Researcher: The target is phosphate propanoyltransferase from Bacillota: MNNKIIIETSARHIHLRQADLETLFGEGYELTKKKDLSQPGQFACVEKVKVVGPRGEKAMSVLGPVRDYTQIELALTDARSLGLEAPVRGSGDLAGSGACKLVGPKGEVELTEGVIAAKRHIHFSPEDAEAMGIKDRQIVKVEVETNGRSLVFGDVMCRVKDTYATFMHIDTDESNAAGGPKEGTIIVD

The starting design is a 65-residue minibinder: GDEDDFALALLDGDERRELKAMLRMARMWAEAEGGNFNFEKFMEMFRDDEEEYLLNALEREFDRR

Co-folded model of the target and the binder:
Amino acid sequence: MNNKIIIETSARHIHLRQADLETLFGEGYELTKKKDLSQPGQFACVEKVKVVGPRGEKAMSVLGPVRDYTQIELALTDARSLGLEAPVRGSGDLAGSGACKLVGPKGEVELTEGVIAAKRHIHFSPEDAEAMGIKDRQIVKVEVETNGRSLVFGDVMCRVKDTYATFMHIDTDESNAAGGPKEGTIIVD
Amino acid sequence: GDEDDFALALLDGDERRELKAMLRMARMWAEAEGGNFNFEKFMEMFRDDEEEYLLNALEREFDRR
């Protein structure tokens, strides 16, 4: 049984709903694809948006395609630097999450919620989940072995969906703590 | 000039598309900020994500407008 998982680091980024994209960049604006991401249908964009908090601002990359919600996903270090609240959440779980301001060249958006730190998680194809004995929403641990920074990640959420490619995602704080791992071993009790 | 043309000739199609998009954004930000626009500050938005040669091409093309 192969319990290996590829680990990708997700840098801070923004997902935009269409209305906010147009406020920031102009009516009818279309995102410019820079490259495809590992999850099918997802892509990094050339566009940058300033995320503004009480302690500062930072330009962040936009990911496409547009979504039904606007989400700012950042590491806890980024949240501290900007003075933003970033509860640990799954993507799309935004009710009561942090506020910020977004600034683009054509306008600004005041968000009363949308700032999160993403839960570390594994996306699974159904085939891979079955092969590894993983159920949707199962919580696992993932052991990583790196030179001098080996650790075991707990609280790893598994999600299984036909549209997913099998990868684990961690943020830049998590990657740095673990020594930049590219793979790990899933531990199922 | 000729040096700029040589540098552009080294970019592949994806890099040229990306450069055009960054130039478009530079023009949009310049229009929004007017005389307060600072191109070096604008380029800082990309330094973490982009190779230095592409940023150099962006600066040269922006100066040519």

Where do they meet?

Modeller: Binder helices 2 and 3 cover a patch of the target that combines lysines K34, K48, K50 and K106 with greasier surfaces at F25, Y29, V46 and P105. Every structure and binding effect here is a model's prediction, with no experiment behind it. Each mutant is compared with the parent, the best design so far, and mutations always refer to the binder.

Researcher: Take A21R+F46A. A21 rests against target T32 and V46, F46 against target V46 and K48. Is binding increased, decreased or unchanged?

Modeller: Greatly decreased, by prediction. The mutant has no reliable placement on the target. Arginine may crowd a tight spot while alanine removes aromatic packing, but their effects can't be separated.

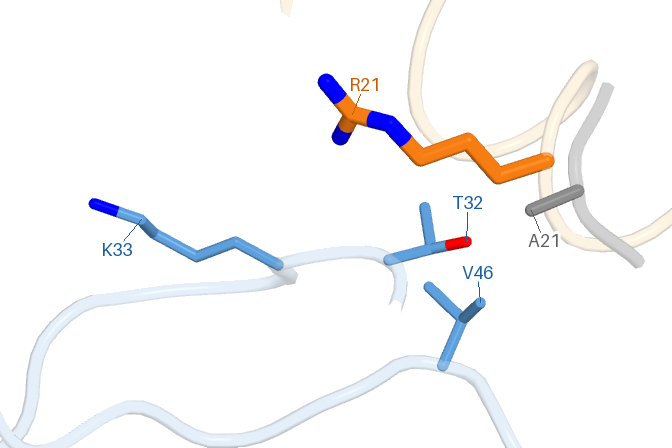
A21R near target T32, K33 and V46, with the old side chain gray, the new one orange and target residues blue. Each close-up shows one of several predicted models, with close polar atoms joined by dashes; the text goes by what most predictions agree on, which may be fewer bonds.

Researcher: R24 hydrogen-bonds to target T32, and W29 lies against target K50, V103, G104 and P105. Does R24F+W29Y undermine the parent?

Modeller: Yes, predicted binding falls. F24 trades the hydrogen bond for contact with target V46. The new tyrosine bonds to the target's K48 backbone but loses K50 and V103, so it may fill tryptophan's space poorly.

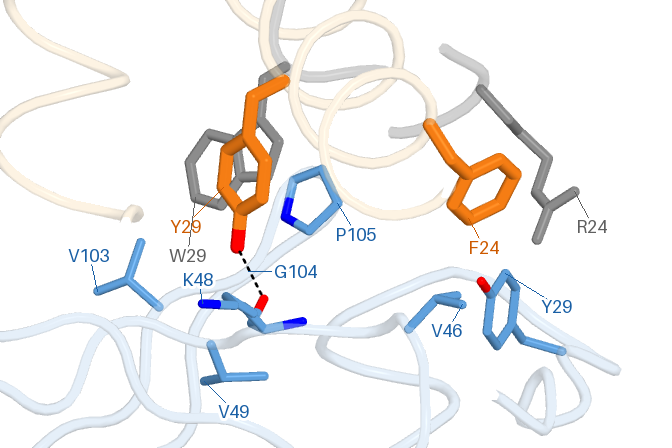
R24F+W29Y with target Y29, V46, K48 and V103 to P105.

Researcher: E31 only grazes target K106. Which way does E31H shift affinity?

Modeller: Neither way; predicted affinity is about the same. Histidine makes no lasting contact, suggesting this position contributes little.

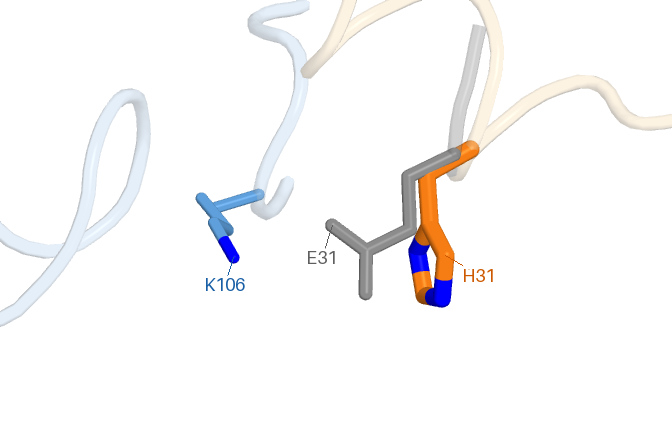
E31H beside target K106.

Researcher: A32 sits against target P105. Does A32I make a weaker binder?

Modeller: Yes, weaker in the model. Isoleucine only skims target P105 and K106, and binder E33 loses its salt bridge to target K50. The branched bulk probably holds the helix away.

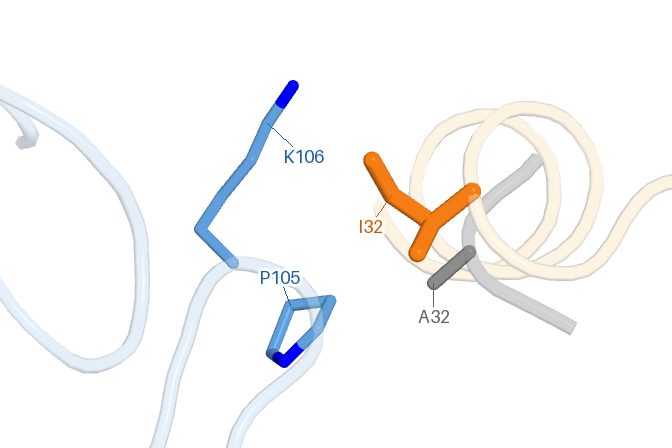
A32I beside target P105 and K106.

Researcher: I need something at least as good as the parent. In F46Y+E52P, F46 touches target V46 and K48, while E52 has no regular contact. Does it clear that bar?

Modeller: It is predicted to surpass it, and becomes the parent. Y46 keeps the ring packing and adds a hydrogen bond to the target's V46 backbone, while P52 stays off the target. The hydroxyl is a plausible cause, though proline may contribute.

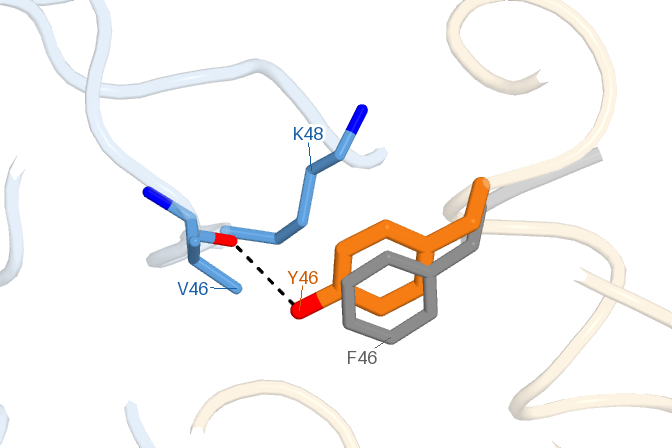
F46Y with target V46 and K48.

Researcher: F62, in helix 4, has no lasting target contact. How would you classify the effect of F62W?

Modeller: Predicted binding increases, so this is carried forward too. Tryptophan doesn't engage the target either, and the contacts leave the gain unexplained.

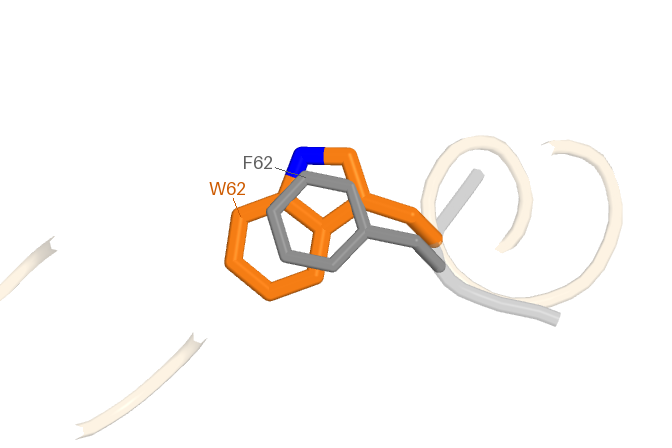
F62W, with no target residue close enough to draw.

Researcher: R24 bonds to target T32, and A32 meets target P105. Does R24K+A32V undercut what the parent does well?

Modeller: It does, according to the prediction. Lysine loses the bond and merely brushes target Y29. Valine still meets P105 but, like isoleucine, may be too bulky. Either change could be responsible.

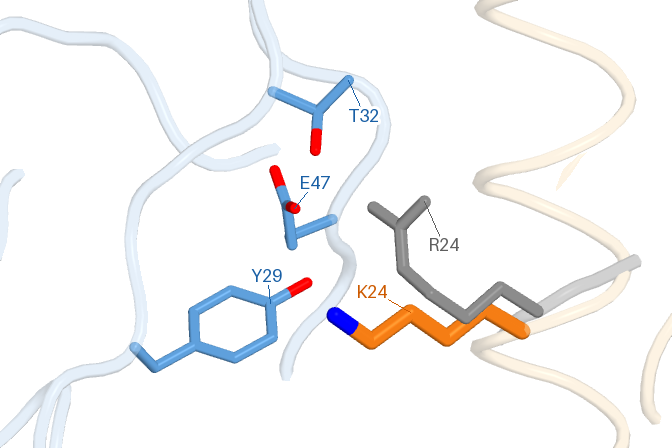
R24K with target Y29, T32 and E47.

Researcher: Y46 bonds to the target's V46 backbone and leans on V46 and K48. Predict the direction for Y46E.

Modeller: Steeply downward; affinity likely drops. Glutamate keeps only the contact with target K48, losing both the packing and the bond at V46. A negative charge near lysine apparently can't replace the ring.

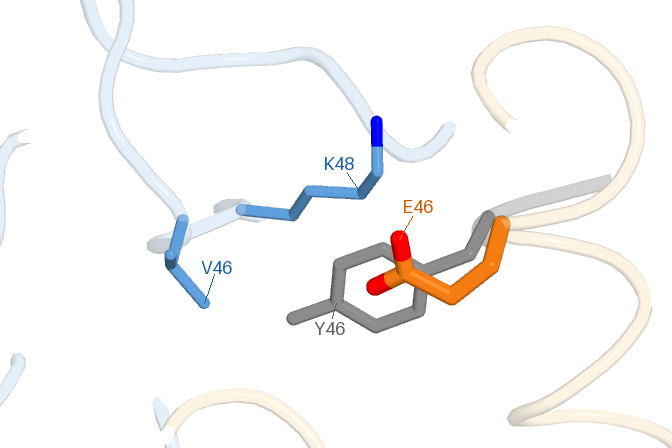
Y46E with target V46 and K48.

Researcher: D49 forms a salt bridge with target K48 and a hydrogen bond with S61. Is D49W a weaker binder?

Modeller: Much weaker, the model says. Tryptophan lies against target K34, A44 and S61 but makes neither polar interaction. This spot between lysines probably needs a compact carboxylate.

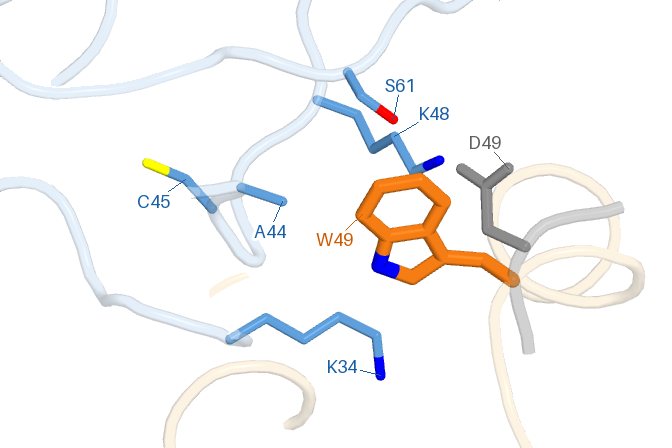
D49W among target K34, A44, C45, K48 and S61.

Researcher: A21 now touches just target V46. Does A21Y at least match the parent?

Modeller: No, its predicted binding falls short. Tyrosine reaches target T32 as well as V46, but the gap probably suits a smaller side chain.

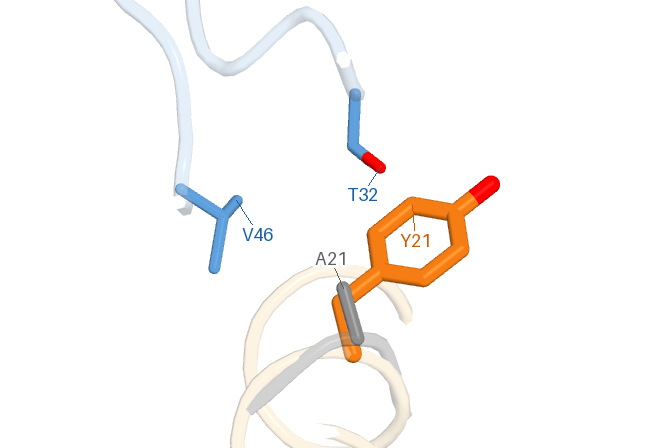
A21Y with target T32 and V46.

Researcher: M28 nestles among target F25, Y29, P105 and K106, and D49 holds target K48 and S61. Is binding with M28F+D49L increased, decreased or unchanged?

Modeller: Sharply decreased in the prediction. F28 retains only target Y29 and P105, and L49 touches K48 without pairing with its charge. Binder Y46 also loses its packing against target V46. A rigid ring may fit worse than flexible methionine, though losing the aspartate could be enough.

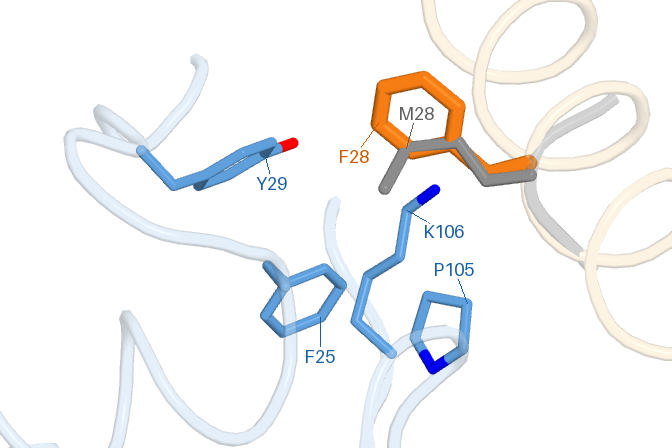
M28F with target F25, Y29, P105 and K106.

Researcher: R24M+D49H replaces the partners of target T32 and of target K48 and S61. Does it undermine the parent?

Modeller: Yes, modelled binding declines. M24 settles against target Y29, and H49 hydrogen-bonds to K48 and the K34 backbone. Keeping polar contacts may explain why this fares less badly than the tryptophan and leucine mutants, but the salt bridge is still gone.

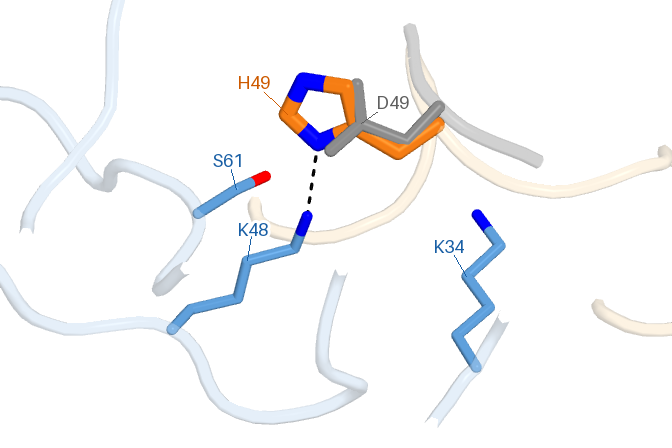
D49H with target K34, K48 and S61.

Researcher: Binder M25 lies against target F25 and Y29, and binder W29 against target K50 and V103 to P105. Where does M25A+W29Y move affinity?

Modeller: Predicted affinity goes far down. Alanine loses touch with the target, and tyrosine keeps only P105. Shrinking two neighbours on the same helix face probably hollows out the hydrophobic contact.

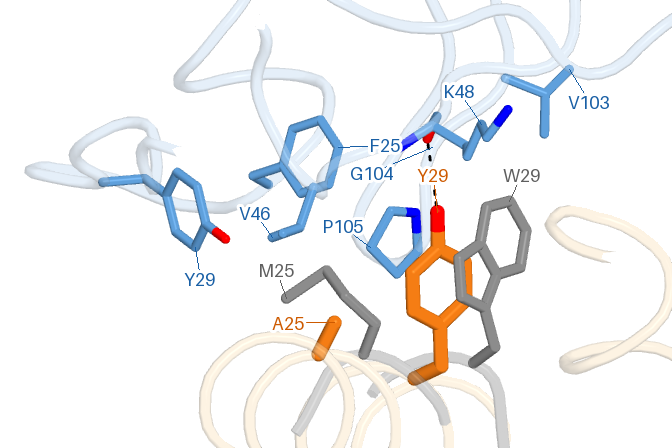
M25A+W29Y with target F25, Y29, V46, K48 and V103 to P105.

Researcher: E18 rests on target K34, and A32 on target P105. Does E18I+A32G weaken binding?

Modeller: No, it is predicted to strengthen it, giving a new parent. Isoleucine keeps the K34 contact, glycine scarcely meets P105, and binder R17 gains a hydrogen bond to the target's K33 backbone. Isoleucine may suit lysine's hydrocarbon stem, and glycine may ease the fit, but neither is tested alone.

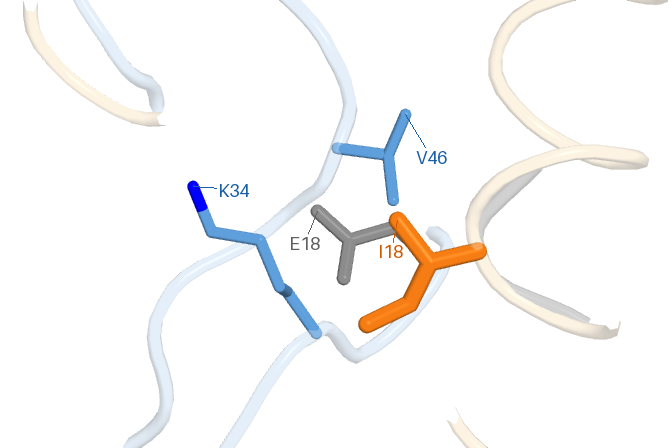
E18I with target K34 and V46.

Researcher: L8 has no regular target contact, and R24 bonds to target T32. Is L8M+R24K at least as good as the parent?

Modeller: It about matches it in the model, and the parent stays. M8 remains off the target, while lysine again gives up T32 and grazes Y29. That bond seems dispensable, which points toward valine as the problem in R24K+A32V.

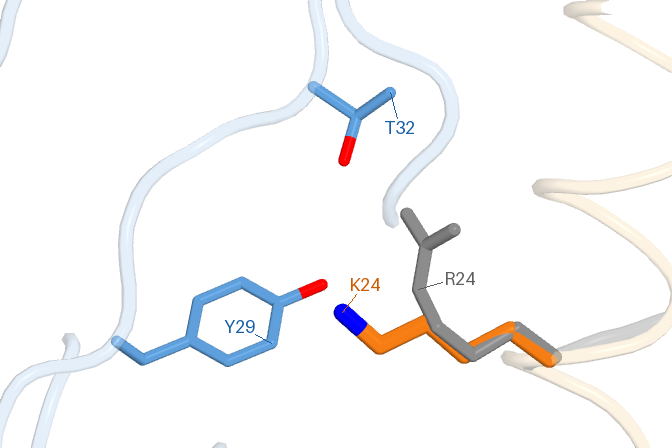
R24K with target Y29 and T32.

Researcher: A21 touches target V46, and G32 skims target P105. Classify the effect of A21L+G32S.

Modeller: A predicted decrease. Leucine adds contact with target T32, and serine bonds to the P105 backbone, but binder D49 loses a salt bridge it makes to target K34 in the parent. Enlarging these close-fitting positions may disturb how the binder sits.

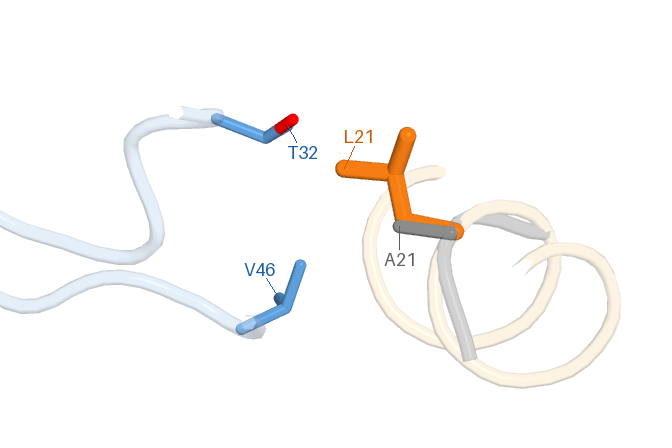
A21L with target T32 and V46.

Researcher: N36 is in a loop, with no stable target contact. Does N36R undermine anything?

Modeller: No, it is expected to keep pace, though it isn't adopted. Arginine finds no lasting partner either, which probably explains the indifference.

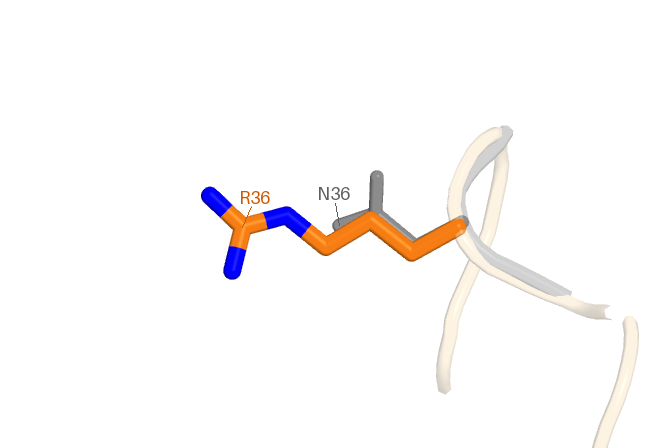
N36R, with no target residue near enough to show.

Researcher: M25 now meets target Y29 and E47, while M28 meets target F25, Y29, P105 and K106. Which direction does M25Y+M28Y take affinity?

Modeller: Downward, by prediction. Binder Y25 touches target F25, E47 and P105 and bonds to the K48 backbone, while Y28 loses F25. The salt bridges from binder E33 to target K50 and binder D49 to target K34 disappear, so the rings may gain local contact at the expense of the wider fit.

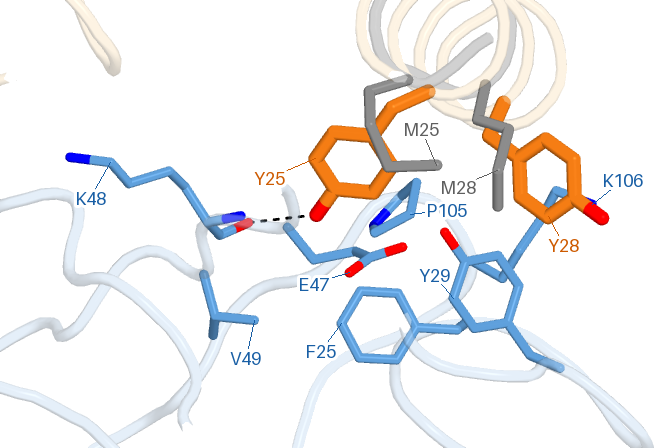
M25Y+M28Y with target F25, Y29, E47, K48, V49, P105 and K106.

Researcher: Which design comes out best overall?

Modeller: The one carrying E18I+A32G+F46Y+E52P+F62W: GDEDDFALALLDGDERRILKAMLRMARMWAEGEGGNFNFEKFMEMYRDDEEPYLLNALEREWDRR

Its predicted binding is far better than the starting design's, and its interface is modelled with confidence.

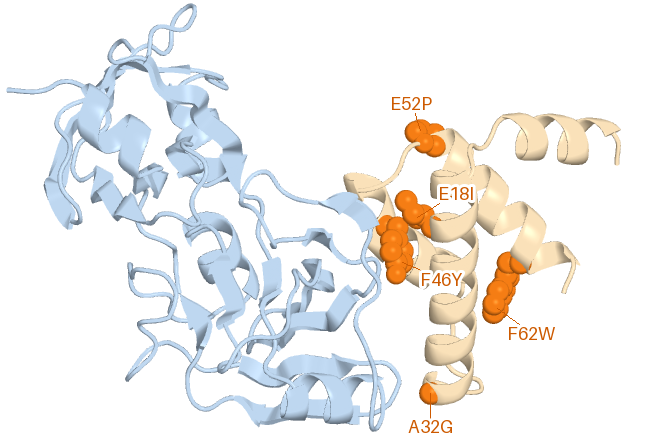
The final complex, with the target pale blue, the binder pale orange and side chains that differ from the start as orange spheres.

Researcher: So what does this target want from a binder?

Modeller: The predictions favor hydrophobic packing bordered by acids that meet the target's lysines. On binder helix 2, that means flexible methionines at 25 and 28 around target Y29, and tryptophan at 29 against target K50, G104 and P105, though these were only changed in pairs. Positions 21 and 32 do best small, and isoleucine is accommodated at 18.

On helix 3, the predictions favor tyrosine at 46, covering target V46 and K48 and bonding to the backbone, and aspartate at 49, linking target K34, K48 and S61. Binder M45 also holds target K48, while binder E33 and E50 pair with target K50 and K34, though none of those three is varied. Binder positions 8, 31 and 36 look tolerant, and tryptophan at 62 helps without touching the target.

Avoid bulk at 21 or 32, losing the ring at 46, and removing the charge at 49. Extra contacts alone are a poor guide, since several mutants gain them and still lose predicted affinity.